# A nanobody against an Acetobacter antirepressor domain protein

The target is the antirepressor protein C-terminal domain-containing protein from Acetobacter, possibly a single domain of it.

Target sequence: MPLSQFTRAAHANGFIFKQNGKWNAYSDKVKAGYCYVKFHPYRDRDGDERFSPQVFFTPKGITRLVKITGQH

Starting nanobody (VHH), numbered sequentially: QVQLVESGGGLVQAGDSLTLSCAASGRTSNIYLLGWFRQHPGKEREFVASIDLVLGDIYYADSVKGRFTISRDDVKNMVYLQMNSLKPEDTAVYYCAAIVVSGRGGRLKYDYYWGQGTQVTVSS

A model of the two together, with the target as the first chain:
């Protein structure tokens, strides 16, 4: 499954949503162990560094989404 | 709400060690990440180190890797920054930062908190 198709499927199936131009996760999918969030340093437009979140999928989450979409 | 109070700053000589502490209070059970930033005189704030309290990941800025160690005490709600082999370029105000993650309305919500800062001055 191409990355763009995977992202679209994850969005359509309520795993992730877009907020302020970035992907975010639904809390029930994190609690279920399908997704998690990491924070990384990010330099904002004022030049200050701060944290920015990024959503990742677990192997369990990938397997679940593949099963929902019928792809193997 | 979370409150963060830094301590342990001071004046030291190059090559010395210093430990910074950050006490977290309030609704601390939802803290996802604790970290340190610093601001050099006349410059923008920069990242120093972080510890993800949920995943356990630790990250350091390249400029401090191998010299600084971040650690935590969950019982006391403390995070520490052990700074070894200090250099004059480490002179800065050091800020403790926290990220709280909640599931408001079924969506993850991130709230960011900062301490007031503690001054570290490293003389030649």

All structures and binding effects described here were inferred by computation, and none was observed in an experiment.

## The CDR loops and the target's strands

The first design changed Y to R at position 32 in CDR1, Y to T at position 59 in CDR2, and K to L at position 109 in CDR3. Y32 had lain against target F39 and hydrogen-bonded to the backbone of target V37; the other two had no lasting contact.

The combination was expected to help, and it became the current lead. R32 kept the tyrosine's contacts, T59 stayed clear, and L109 reached target F17 and Q19. That added packing may have contributed, though no edit was tested alone.

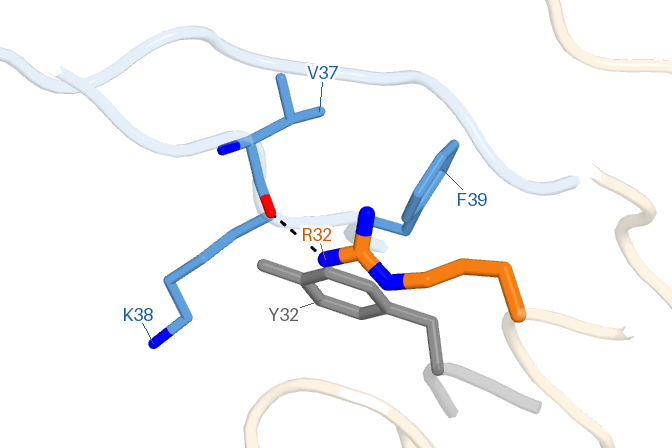
Y to R at position 32 beside target V37, K38 and F39, with the old side chain gray, the new one orange and target residues blue. Here and below, any dashes link polar atoms that lie close in one sampled model; the text counts only contacts that most of the models share.

Next came S to T at position 50 and D to Y at position 52, both in CDR2, with R to K at position 107 in CDR3. On the target, S50 had touched F51, D52 had grazed F39, and R107 had rested against F17 and Y26. These edits were expected to hurt badly. No reliable bound arrangement emerged, so contacts could not explain the loss.

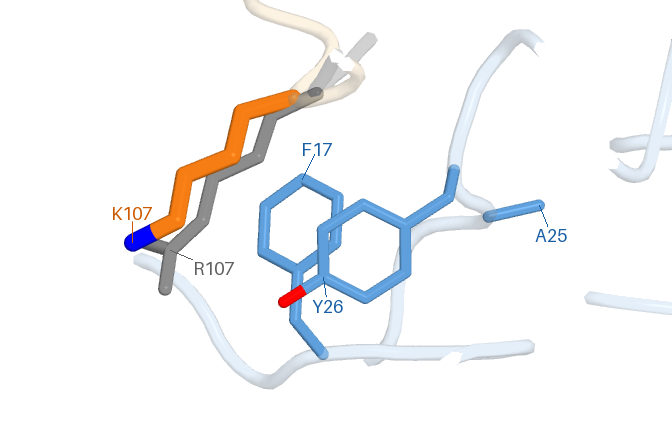
R to K at position 107, with target F17, A25 and Y26.

A single CDR3 edit, Y to Q at position 112, replaced a ring that had leaned on target F51. It was expected to help and joined the current lead. Q112 still touched F51 and also hydrogen-bonded to its backbone. The flexible amide probably suited a polar group on the target's strand that the tyrosine had not engaged.

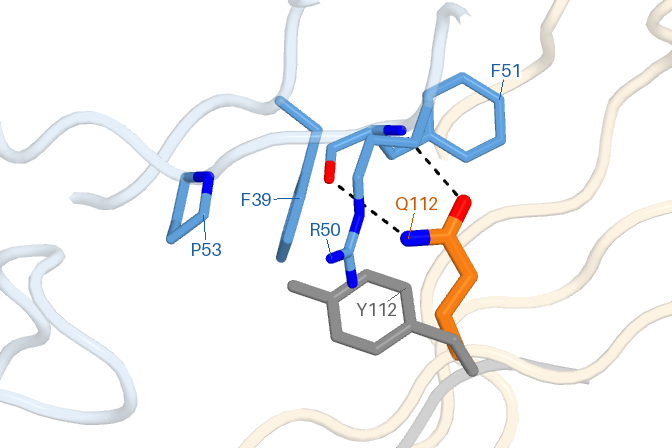
Y to Q at position 112, with target F39, R50, F51 and P53.

## CDR3 and the surface around target F39

Three CDR3 edits came together: I to L at position 99, L to A at position 108, and Y to D at position 110. I99 had touched target F39 and F51. L108 had paired its backbone with target A25 and contacted S27 and V30. Y110 had covered target N24, V37 and F39, its backbone bonding to Q19.

The design was expected to hurt considerably. L99 kept its partners, but A108 only skimmed the surface and D110 retained just F39. Shrinking two large side chains plausibly cost packing, although their shares could not be separated.

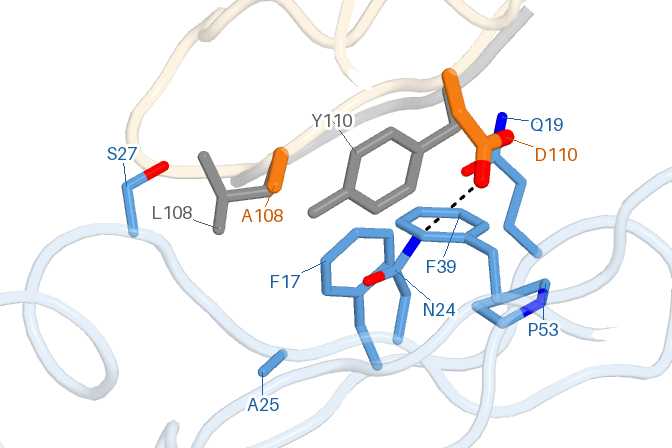
L to A at position 108 and Y to D at position 110, near target N24, A25, S27 and F39.

The edit I to V at position 99 shortened the side chain that met target F39 and F51. It was expected to make little difference and was not kept. Valine reached both rings, suggesting that isoleucine's extra carbon was dispensable.

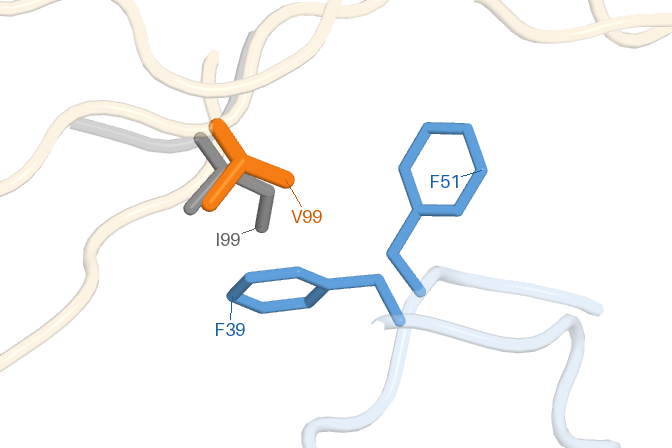
I to V at position 99, with target F39 and F51.

Another design changed Y to R at position 110, where the ring had lain across target N24, V37 and F39. This was expected to hurt greatly. R110 kept those partners and hydrogen-bonded to N24, but the binder's L108 lost its backbone pairing with target A25, and framework R45 loosened from target D48 and E49. A flexible, charged chain was probably a poor substitute for a flat ring on this partly nonpolar surface.

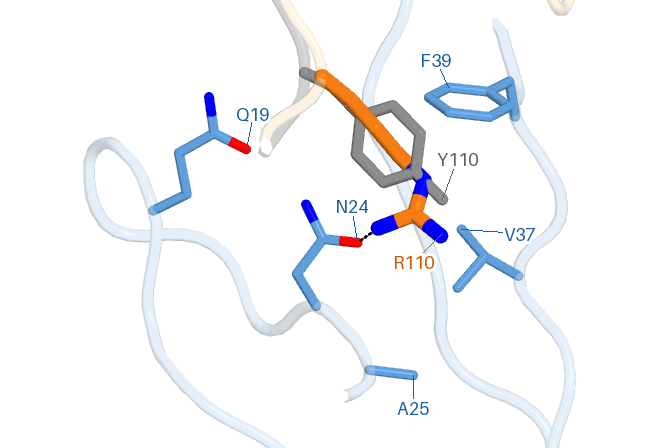
Y to R at position 110, with target Q19, N24, A25, V37 and F39.

The following design combined R to I at position 32, G to M at position 35 in CDR1, and Q to M at position 112. R32 and Q112 had hydrogen-bonded to the target backbone at V37 and F51 respectively, while G35 had only brushed F51. The set was expected to hurt severely, and the complex could not be modelled with confidence. Lost hydrogen bonding or crowding at position 35 might have been responsible, but neither was isolated.

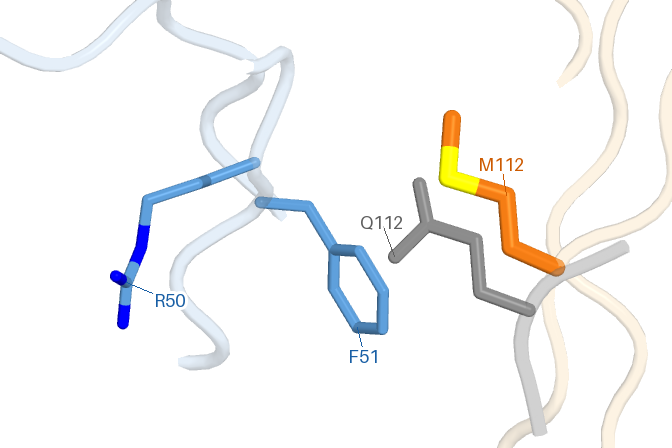
Q to M at position 112, with target R50 and F51.

## CDR3 from target N24 to V30

The CDR3 edit G to V at position 103 added a side chain where there had been no persistent target contact. Valine was expected to help, and the current lead took it on. V103 settled against target S27, and the binder's L108 regained contact with target A25, although G106 gave up some of its hydrogen bonding to S27. The branched residue may have added packing while limiting the loop's flexibility.

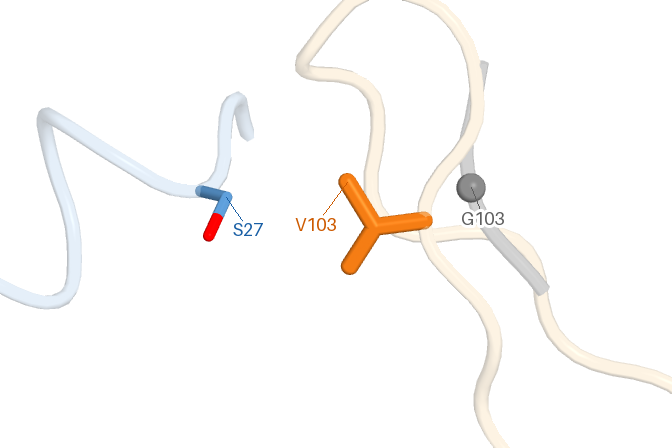
G to V at position 103, with target S27.

With Y to L at position 110, an aliphatic side chain replaced the ring that touched target N24, V37 and F39. The edit was expected to hurt substantially. L110 reached target P53 but lost V37, and the binder's L108 slipped from target Y26 and V30. Since arginine had also fared poorly, the site seemed to need tyrosine's broad shape, which neither length nor hydrophobicity replaced.

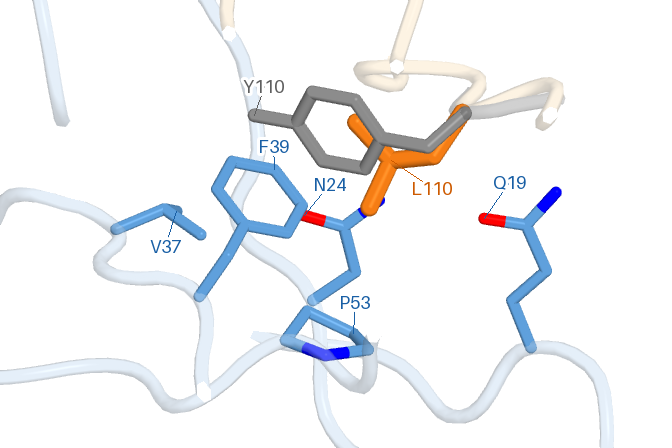
Y to L at position 110, with target Q19, N24, V37, F39 and P53.

One design changed A to I at position 97, L to W at position 108, and Q to D at position 112, all in CDR3. A97 had grazed target F51, L108 had contacted target A25, Y26, S27 and V30, and Q112 had bonded to the F51 backbone.

Together they were expected to hurt heavily. I97 pressed against F51 and D112 formed a salt bridge with target R50, but D112 left F51, W108 lost the backbone pairing with A25, and the binder's Y110 left target N24 and V37. The new contacts apparently did not repay those losses.

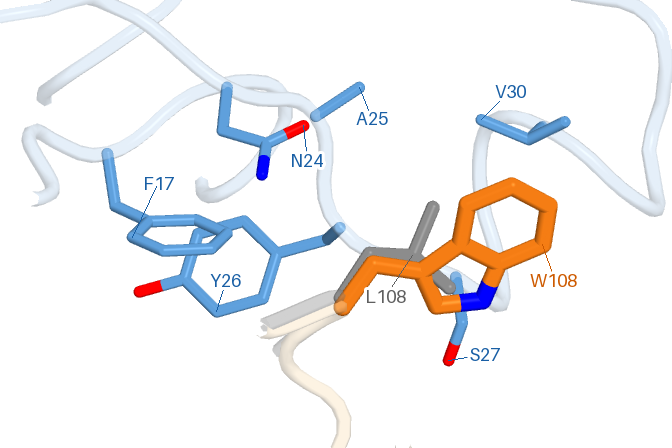
L to W at position 108, with target F17, N24, A25, Y26, S27 and V30.

## CDR2 and CDR1 near target K38 and F39

In CDR2, L to K at position 55 altered a residue that had rested against target K38. This was expected neither to help nor to hurt appreciably, and the current lead stood. K55 made only glancing contact with target Y36 and V37, so the leucine's contact had probably been worth little.

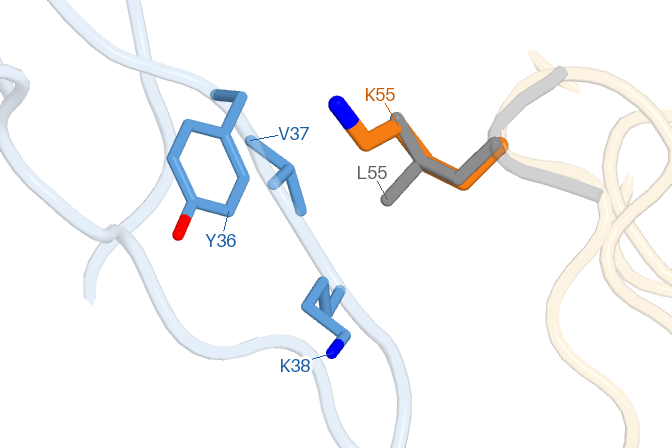
L to K at position 55, with target Y36, V37 and K38.

The CDR1 edit L to V at position 33 trimmed a side chain lying against target F39 and F51. It was expected to hurt. V33 still touched both, but the binder's Y110 shifted from target N24 and V37 toward Q19 and P53. Valine may have fitted the rings less well, with consequences for CDR3.

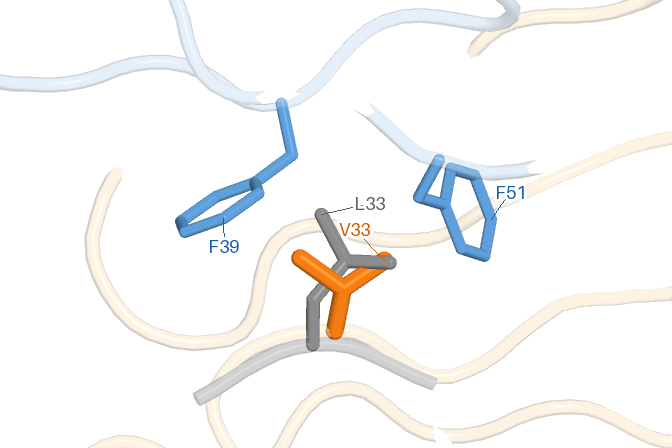
L to V at position 33, with target F39 and F51.

A further design joined R to G at position 32, L to E at position 33, and R to K at position 107. R32 had engaged target V37 and F39, L33 had met target F39 and F51, and R107 had lain against target F17 and Y26, by now also hydrogen-bonding to Y26.

The trio was expected to hurt. G32 lost contact, E33 placed a charge against the phenylalanines, and K107 kept its packing without the hydrogen bond. Any of these could have contributed.

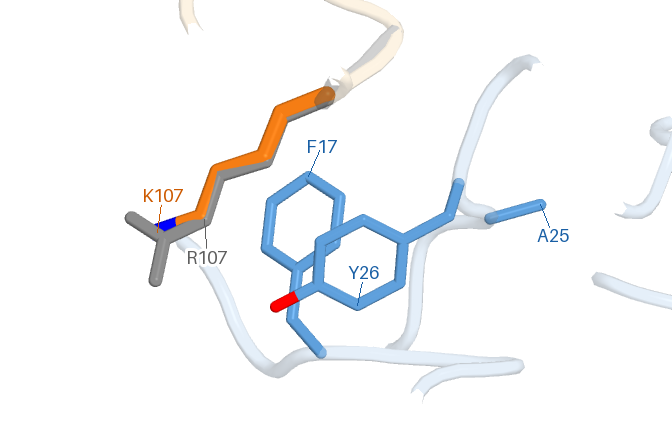
R to K at position 107, with target F17, A25 and Y26.

## Contacts with the target's aromatic rings and K38

The lone edit R to P at position 107 replaced the arginine that touched target F17 and bonded to Y26. Proline was expected to hurt markedly. It touched both rings without the hydrogen bond, while the binder's L108 lost target Y26 and V30, and Y110 lost target V37. Its constrained backbone may have disturbed the neighbouring stretch of CDR3.

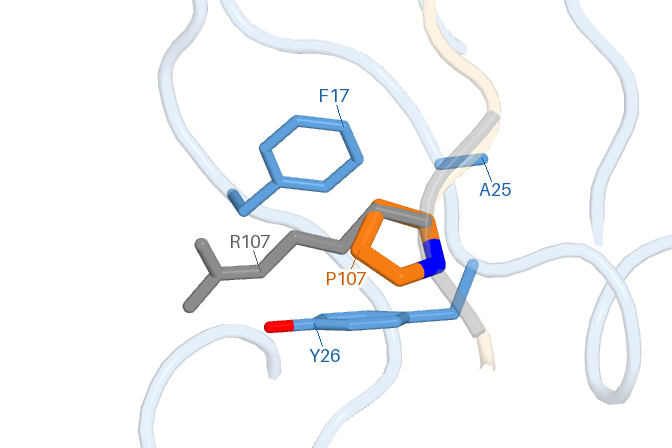
R to P at position 107, with target F17, A25 and Y26.

The edit I to V at position 99, against target F39 and F51, was repeated now that the current lead carried V103. It was again expected to be about neutral, and isoleucine stayed. V99 kept both contacts, consistent with some tolerance in size.

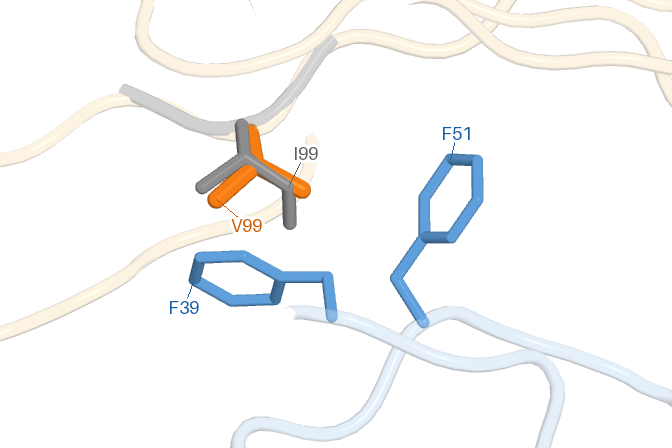
I to V at position 99, with target F39 and F51.

The edit R to Y at position 107 put a ring where arginine had engaged target F17 and Y26. It was expected to hurt a great deal. Y107 touched both but made no hydrogen bond to Y26, and the binder's L108 lost its hold on target A25. Lysine had also lacked that bond, in a design with a smaller setback, so disturbance of L108 probably mattered for both tyrosine and proline.

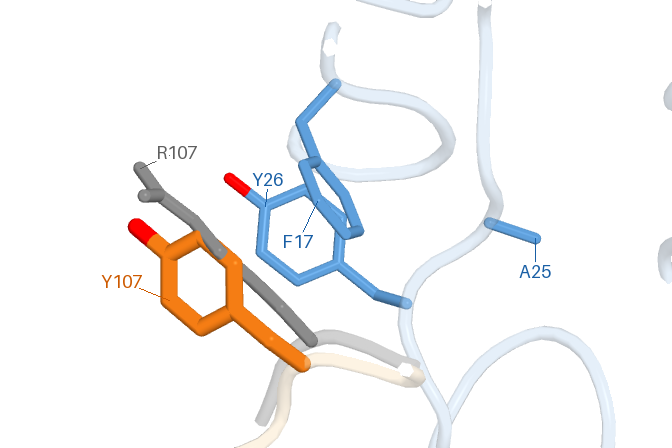
R to Y at position 107, with target F17, A25 and Y26.

In CDR2, D to S at position 57 replaced the salt-bridge partner of target K38. Binding was expected to stay much the same, and the edit was not adopted. S57 made no regular contact. The bridge probably contributed little, as is common when water competes for the charges.

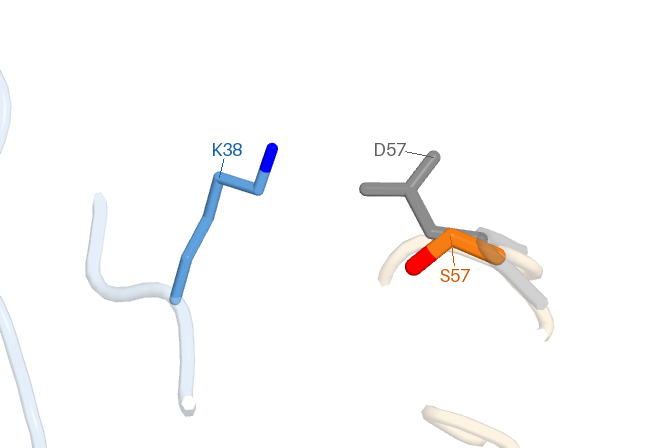
D to S at position 57, with target K38.

The edit L to F at position 33 enlarged the residue facing target F39 and F51. Phenylalanine was expected to hurt. It kept the same partners, so contacts alone gave no explanation. With valine also unfavorable, leucine's size and shape seemed the closest fit.

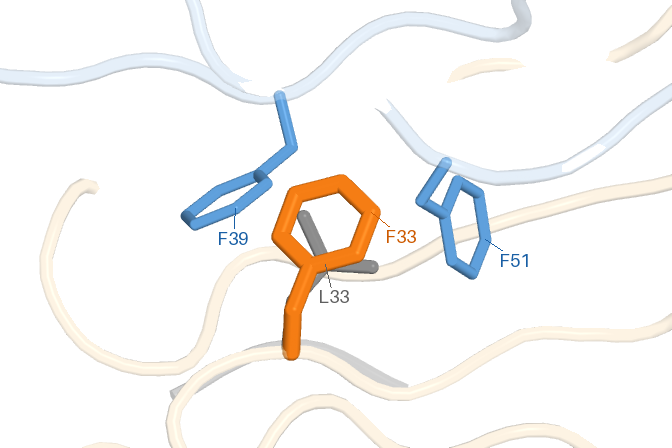
L to F at position 33, with target F39 and F51.

## The interface as a whole

The best design carried Y to R at position 32, Y to T at position 59, G to V at position 103, K to L at position 109, and Y to Q at position 112. It was predicted to bind far better than the starting nanobody, with a confidently modelled interface.

Final sequence: QVQLVESGGGLVQAGDSLTLSCAASGRTSNIRLLGWFRQHPGKEREFVASIDLVLGDITYADSVKGRFTISRDDVKNMVYLQMNSLKPEDTAVYYCAAIVVSVRGGRLLYDQYWGQGTQVTVSS

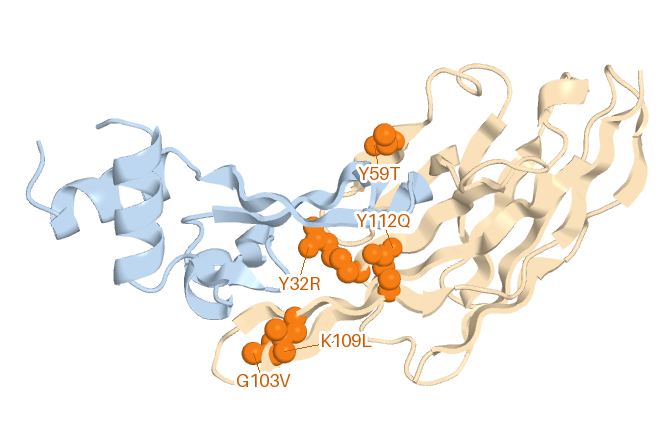
The final complex, with the target pale blue, the binder pale orange and side chains that differ from the start as orange spheres.

The predictions favored well-fitted nonpolar side chains against target F39 and F51: leucine at binder position 33, and isoleucine or valine at 99. Glutamine at 112 added a hydrogen bond to the F51 backbone. The binder's framework residues F37, E44, R45, F47 and W114 met the target's G47 to F51 stretch, but were never edited.

In CDR3, the predictions favored valine at 103 against target S27, arginine at 107 against target F17 and Y26, and tyrosine at 110 across target N24, V37 and F39. L108, R32 and L109 also carried contacts, though they were varied only alongside other edits. Binder positions 55 and 57, near target K38, tolerated the substitutions tried.

The predictions argued against replacing R107 or Y110, resizing L33, or unsettling the backbone pairing of L108 with target A25. A new hydrogen bond or salt bridge was not expected to help when it came at the cost of that fit.